Student: A tryptophan on a strand marks this site, near helices bearing histidines and glutamates. The target is an HTH arsR-type domain-containing protein from Psittacicella.

Target sequence: MDIAKFSEIASALANENRVKIMSFIAEHGEQCAQGLLEHFHFSQPTMSQHIRVLRQSQLLIMRKEGRWQFFAINTALLNEFNAFIKTRMIDPISLEDLNPAFVNRLKFDYQKKSK

Starting nanobody: QVQLVESGGGLVQAGDSLRLSCAASGRTFSTHGMGWFRQALGKEREFVAVINARGRRTYYTDSVKGRFTISRDNAKNTVYLQMNSLKPEDTAVYYCARQLFSPKKGYDREKYYMYWGQGTQVTVSS

Predicted complex (target, then binder):
């Protein structure tokens, strides 16, 4: 996963309702648009727009079953997204790499400022 | 593309217990809710119980609450109906069915279920 793809996914999740839609599908399983609309207080065009954004980022994948279109979470992509955060943003920071003198200086500066 | 096979039915006495099983084939067992319906002779098929995809939410028709328990094992692609304190009124063919999606209302409506098993007979003598 490159930075451009990571940013695309983050942008798709930068909406409270789209996070709620993802969480709902994760908890309840695959859903069609009709099933989602029963649980959210917004219009069909608004839901279609949210689904489109989530599909464009590949966070949701569509699966046909008969005449029904079901939306499922792309768990592989979410695992890559989570791993990107861990590898690029968390792992380079180590408490063992922090110089004790630097940490004590930060504490001293905070105490001096508060007074 | 989904097949459901019920088992565990039989003839029992009032007050006895039975456990029904429903083995599912296909990729979408763990991503959909599962339900049990029953049909007594000369009556319309009626809802008994439903369990959501994750197995955390259950709903029952009033006549079986406290006596029947629906559960699922997603690793085995199987849903169960534990039937305790059986009554002659529970005599019916029991069907398992896979839910299309999780409706807010009408989880007891047959139109929200796509695939159906062939049924297993439960007979409760007094």
């Amino acid at each position: 996963m490159d930075i451009a793809k990571f940013s695309e996914i983050a942008s798709a999740l930068a909406n409270e309702n789209r996070v709620k839609i993802m969480s709902f599908i994760a908890e309840h399983g695959e859903q069609c648009a009709q099933g989602l609309l029963e649980h959210f207080h917004f219009s069909q065009p608004t839901m279609s727009q949210h689904i489109r954004v989530l599909r464009q980022s590949q966070l949701l994948i569509m699966r046909k079953e008969g005449r029904w279109q079901f939306f499922a979470i792309n768990t592989a992509l979410l695992n890559e997204f989570n791993a990107f955060i861990k590898t690029r943003m968390i792992d380079p920071i180590s408490l063992e790499d922090l110089n004790p003198a630097f940490v004590n200086r930060l504490k001293f500066d905070y105490q001096k400022k508060s007074k | 593309q989904v097949q459901l096979v019920e088992s565990g039915g039989g003839l029992v006495q009032a007050g006895d217990s039975l456990r029904l099983s429903c083995a599912a084939s296909g990729r979408t067992f763990s991503t959909h809710g599962m339900g049990w319906f029953r049909q007594a002779l000369g009556k319309e098929r009626e809802f008994v119980a439903v369990i959501n995809a994750r197995g955390r939410r259950t709903y029952y028709t009033d006549s079986v609450k406290g006596r029947f328990t629906i559960s699922r094992d997603n690793a085995k692609n199987t849903v169960y109906l534990q039937m305790n304190s059986l009554k002659p009124e529970d005599t019916a063919v029991y069907y398992c069915a896979r839910q299309l999606f999780s409706p807010k209302k009408g989880y007891d409506r047959e139109k929200y279920y796509m695939y159906w098993g062939q049924g297993t007979q439960v007979t409760v003598s007094s």

Tutor: Structures and binding changes alike come from computational prediction, not measurement. Numbering is sequential along each chain. Every substitution is made in the template, the best nanobody so far.

Student: Describe the change in predicted affinity with glycine in place of Phe101.

Tutor: Predicted affinity falls. This CDR3 ring lies against the target's Cys32, Gln34, Gly35 and Glu38. With glycine no reliable complex emerges, suggesting the ring is an anchor.

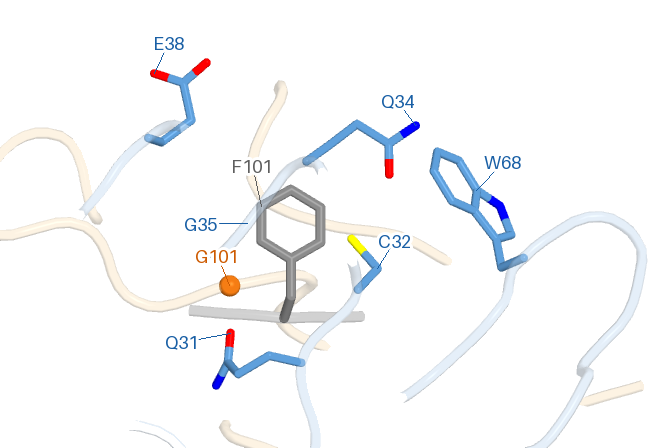
Glycine in place of Phe101, old side chain gray and new residue orange, with target residues including Cys32, Gln34 and Glu38 blue. The close-ups each come from a single predicted structure, whose polar contacts are dashed; the text counts only contacts that most of the models share.

Student: Does binding get worse or better with leucine in place of Ser102?

Tutor: Better, most likely, and this becomes the template. Leucine keeps the backbone hydrogen bonds to the target's Gln31 and His39, and its larger, nonpolar side chain adds packing against His28 and His39.

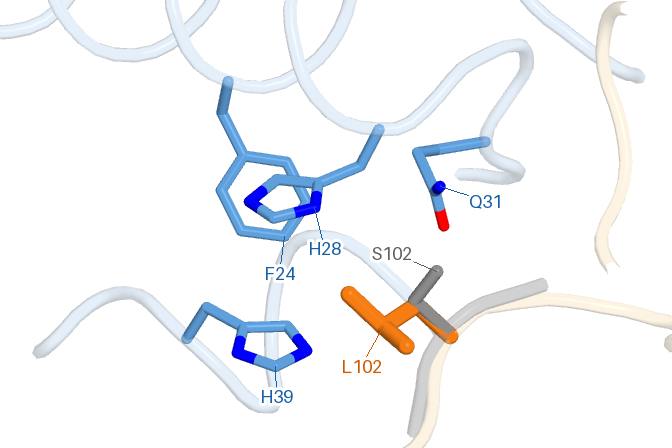
Leucine in place of Ser102, beside target Phe24, His28, Gln31 and His39.

Student: If the template acquires proline in place of Ala53, which way does binding move?

Tutor: Probably nowhere, so alanine stays. Either CDR2 residue only grazes the target's His28 and Gly29. The nanobody's Arg56 loses its salt bridge to target Glu27, at no evident cost.

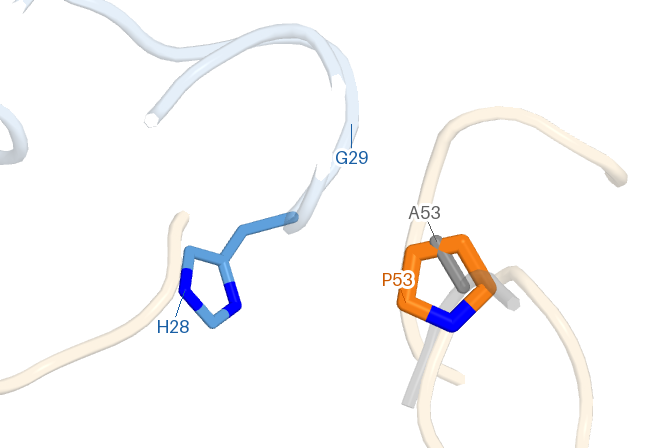
Proline in place of Ala53, beside target His28 and Gly29.

Student: Estimate the effect of tryptophan in place of Arg54 with asparagine in place of Leu102.

Tutor: It likely impairs binding. Arg54 hydrogen-bonds to the target backbone at Ala26 and Glu27, while Leu102 covers the target's His28 and His39. The variant has no trustworthy placement, and either substitution could be responsible.

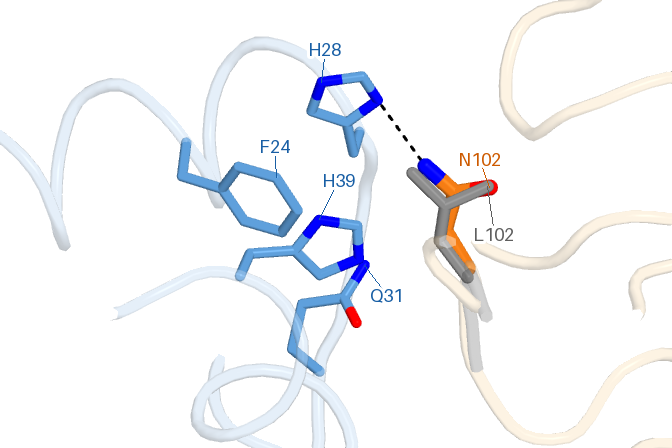
Asparagine in place of Leu102, with target Phe24, His28 and His39.

Student: What happens to predicted affinity with tryptophan in place of Tyr112?

Tutor: It falls. Tyr112, in CDR3, only brushes the target's Glu38, and the variant cannot be placed reliably. So faint a contact does not explain the loss.

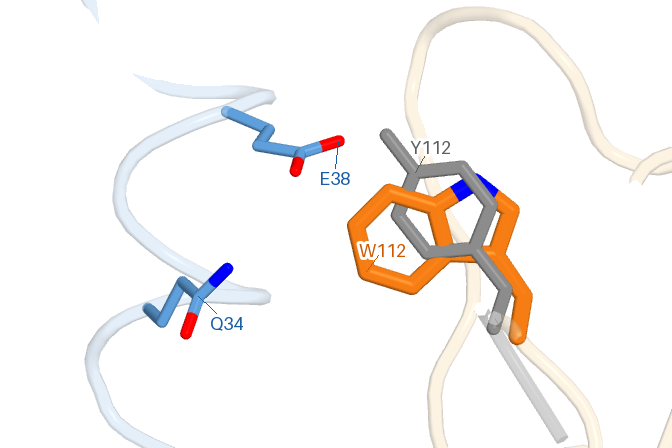
Tryptophan in place of Tyr112, with target Gln34 and Glu38.

Student: Is binding worse or better with asparagine in place of Thr31?

Tutor: Better, most likely, and it carries forward. This CDR1 position still rests on the target's Glu30, bonded backbone to backbone. Asparagine also reaches Gly29, perhaps fitting that target loop more closely.

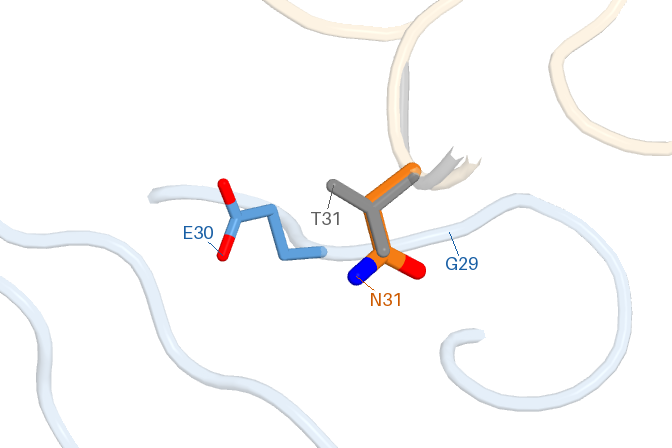
Asparagine in place of Thr31, beside target Gly29 and Glu30.

Student: Suppose the template takes tyrosine in place of Leu102. Where does binding go?

Tutor: Upward, most likely, giving a new template. Like leucine in the current template, tyrosine meets the target's Phe24, His28 and His39 and keeps the backbone bonds, but a ring plausibly suits these aromatic neighbours better. Elsewhere, the nanobody's Asn52 and Arg54 gain contacts with target Glu27, and its Lys104 with His39, while its Asn31 leaves Gly29.

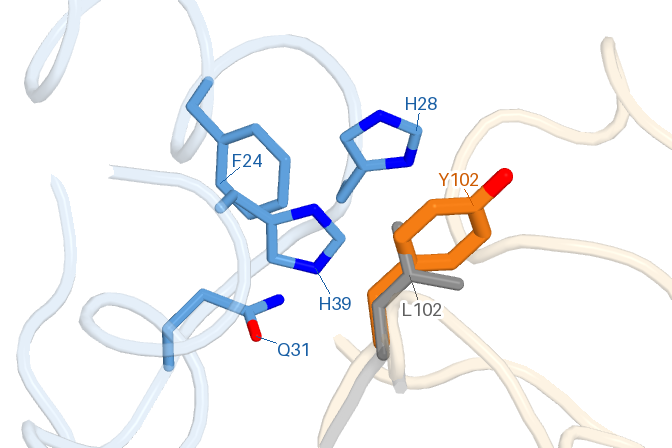
Tyrosine in place of Leu102, beside target Phe24, His28 and His39.

Student: Estimate what isoleucine in place of Leu100 and tyrosine in place of Phe101 do together.

Tutor: They likely improve binding, and both join the template. Isoleucine sits against the target's Trp68 and Phe70, as leucine does. Tyrosine retains most of phenylalanine's packing, reaches Trp68 and hydrogen-bonds to the target's Gln34 and Glu38. Its hydroxyl is an appealing explanation, but this round cannot separate the substitutions.

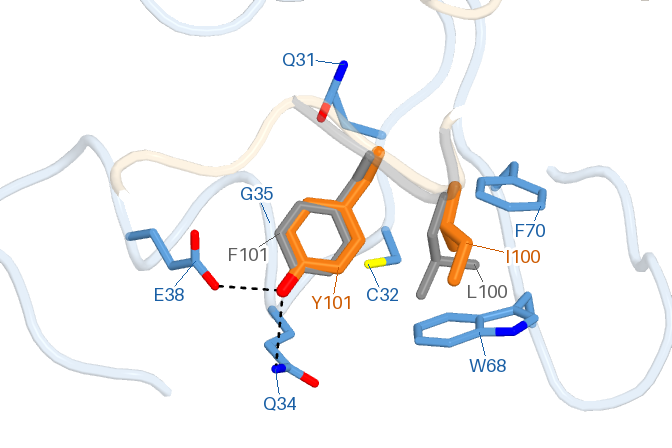
Isoleucine in place of Leu100 and tyrosine in place of Phe101, with target Gln34, Glu38, Trp68 and Phe70.

Student: Describe the effect of tyrosine in place of Arg56 plus asparagine in place of Lys104.

Tutor: Predicted affinity falls. Asparagine preserves lysine's contacts with the target's Glu38 and His39. Tyrosine trades the salt bridge to target Glu27 for a hydrogen bond, and the nanobody's Asn52 loses its bonds to Glu27 and His28. That CDR2 disturbance may be the cost, although neighbouring Arg57 takes over the bridge.

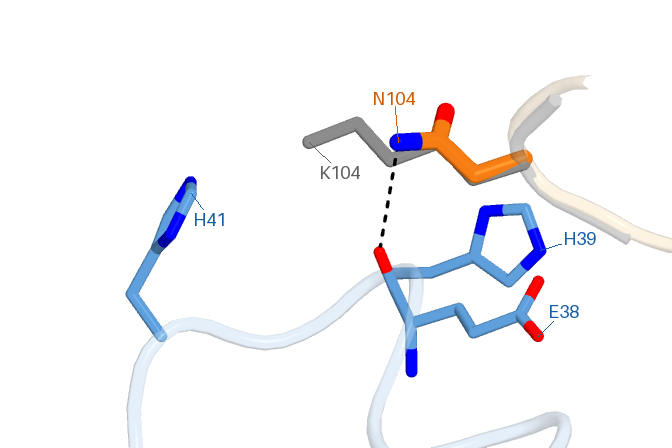
Asparagine in place of Lys104, beside target Glu38, His39 and His41.

Student: Does arginine in place of Gly55 make binding worse or better?

Tutor: Worse, most likely. Neither residue holds a lasting target contact, yet Asn52 again lets go of the target's Glu27 and His28 as Arg57 pairs with Glu27. Glycine may permit a CDR2 backbone shape that arginine disfavors.

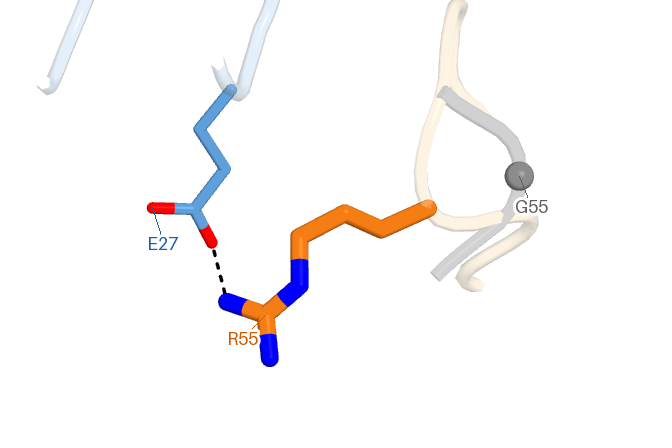
Arginine in place of Gly55, with target Glu27.

Student: With proline in place of Arg56, which direction would binding move?

Tutor: Downward, most likely. Proline gives up the packing and salt bridge with the target's Glu27, and the nanobody's Asn52 bonds disappear too. Its Arg57 bridges to Glu27 instead, apparently without making up the loss.

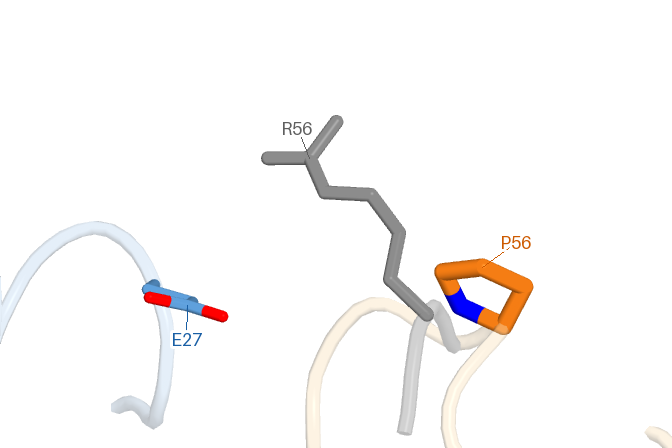
Proline in place of Arg56, with target Glu27.

Student: Estimate whether arginine in place of Tyr102 improves, impairs or maintains binding.

Tutor: It likely impairs it. The position's backbone bonds survive, but packing shrinks to the target's His28, without Phe24 or His39. A flexible, charged chain seems a poor substitute for a ring here.

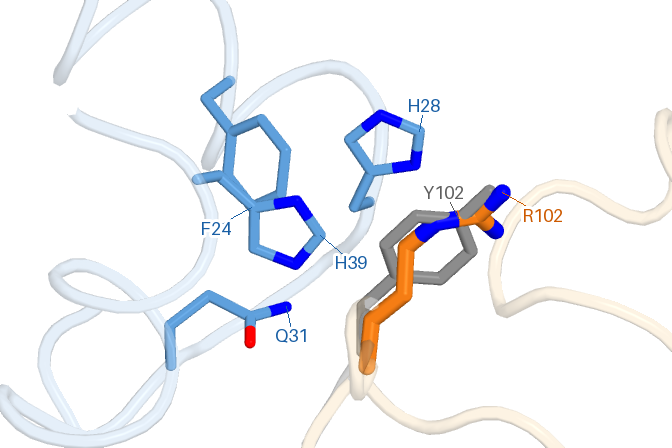
Arginine in place of Tyr102, with target Phe24, His28 and His39.

Student: How does predicted affinity respond to proline in place of Arg54 and phenylalanine in place of Tyr102?

Tutor: It falls sharply. Proline loses the hydrogen bond to the target's Ala26 backbone, and phenylalanine only skims the target's His28, Gln31 and His39. The missing hydroxyl could matter, but so could a distorted CDR2.

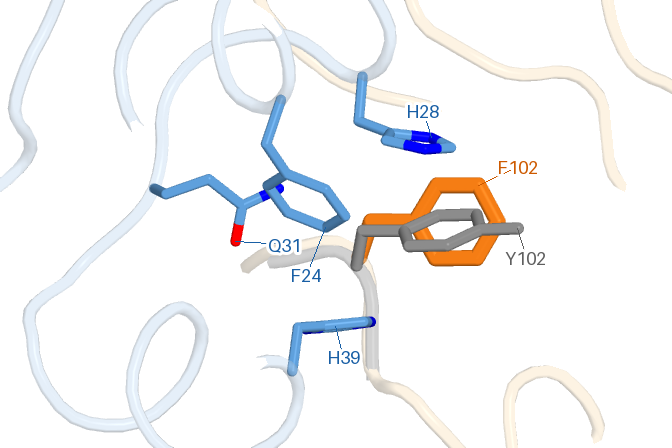
Phenylalanine in place of Tyr102, with target His28, Gln31 and His39.

Student: Is binding worse or better with leucine in place of Ala53 and glutamine in place of Tyr102?

Tutor: Far worse, most likely. Leucine touches the target's His28, as alanine now does, while glutamine gives up packing on Phe24 and His39. The nanobody's Asn52 bonds also vanish. Lost aromatic contact and CDR2 crowding are both plausible causes.

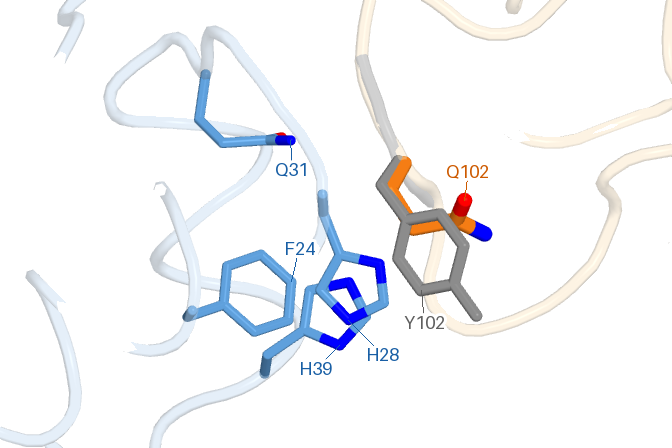
Glutamine in place of Tyr102, with target Phe24, His28 and His39.

Student: If the template acquires glycine in place of Arg57 and tryptophan in place of Tyr101, where does binding move?

Tutor: Steeply downward, most likely. Tryptophan still packs broadly but lacks tyrosine's hydrogen bonds to the target's Gln34 and Glu38. Arg57 has little target contact to lose, though glycine could loosen its loop, so the cause remains open.

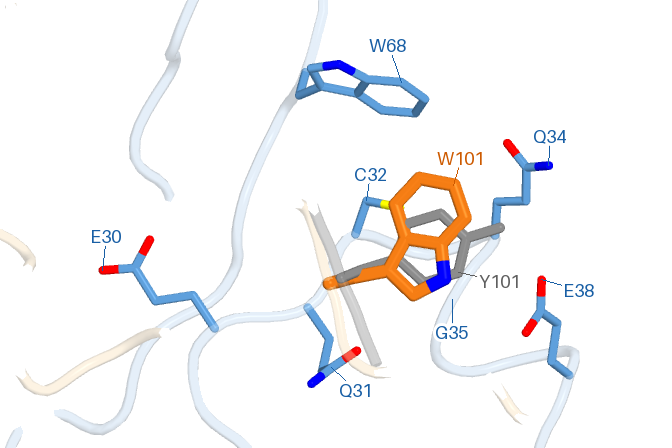
Tryptophan in place of Tyr101, with target Cys32, Gln34, Glu38 and Trp68.

Student: Estimate the effect of glycine in place of Arg56 with phenylalanine in place of Ile100.

Tutor: It likely impairs binding severely. Glycine abandons the target's Glu27. Phenylalanine still meets the target's Trp68 and Phe70, but the nanobody's Tyr101 loses touch with Trp68, possibly displaced by the bulkier neighbour. Both substitutions may contribute.

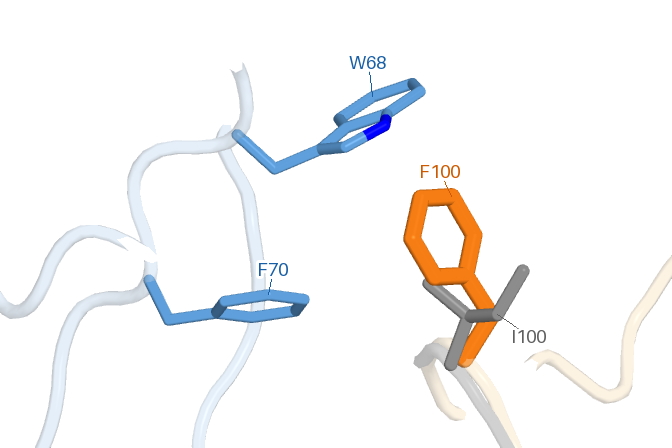
Phenylalanine in place of Ile100, beside target Trp68 and Phe70.

Student: Describe the change with leucine in place of Tyr101 and isoleucine in place of Tyr102.

Tutor: Predicted affinity drops a long way. Leucine loses the hydrogen bonds to the target's Gln34 and Glu38, plus the Trp68 contact. Isoleucine loses packing on the target's Phe24 and His39, and the backbone bond to Gln31. Hydrophobicity alone seems insufficient for this pair.

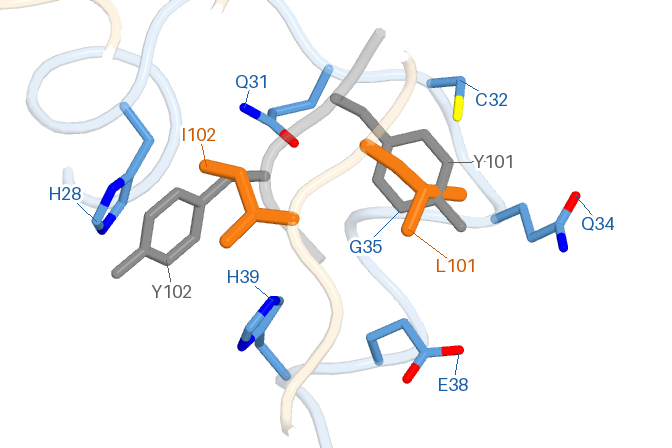
Leucine in place of Tyr101 and isoleucine in place of Tyr102, with target His28, Gln34, Glu38 and His39.

Student: Does binding get worse or better with proline in place of Ala53 and serine in place of Tyr102?

Tutor: Worse, most likely. Proline rests on the target's His28 and Gly29. Serine bonds to that histidine's backbone but offers none of the ring's packing, and the nanobody's Asn52 bonds go. Earlier rounds point toward serine, although proline's neutral result comes from a different template.

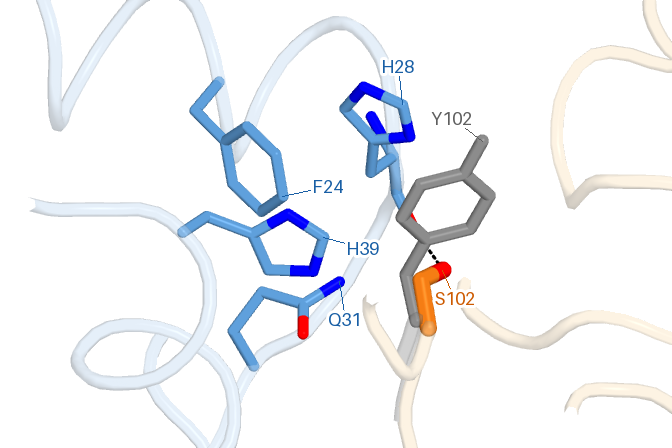
Serine in place of Tyr102, with target Phe24, His28 and His39.

Student: Which design comes out best overall?

Tutor: The one carrying Asn31, Ile100, Tyr101 and Tyr102. Its interface is confidently modelled, and its predicted binding is far better than the starting nanobody's.

Its sequence: QVQLVESGGGLVQAGDSLRLSCAASGRTFSNHGMGWFRQALGKEREFVAVINARGRRTYYTDSVKGRFTISRDNAKNTVYLQMNSLKPEDTAVYYCARQIYYPKKGYDREKYYMYWGQGTQVTVSS

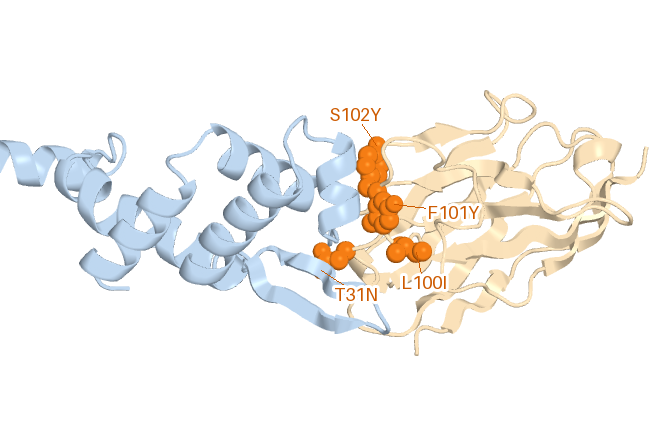
The whole final complex, target pale blue and nanobody pale orange, with side chains that differ from the start as orange spheres.

Student: What does this target want from a binder?

Tutor: The predictions favor a CDR3 with a branched aliphatic residue at 100 against the target's Trp68 and Phe70, then tyrosines at 101 and 102. The first combines packing with hydrogen bonds to the target's Gln34 and Glu38, and the second fills the aromatic patch of Phe24, His28 and His39.

They also favor asparagine at 31 beside the target's Glu30, and a CDR2 that keeps Asn52, Arg54, Gly55 and Arg56 around the target's helix end, Ala26 to His28. The nanobody's Arg98 and Tyr115 engage target Glu65, though no round tests them.

They disfavor removing the ring at 101, putting small, aliphatic or flexible polar residues at 102, and CDR2 substitutions that cost Asn52 its hydrogen bonds, even at a position with no steady target contact of its own.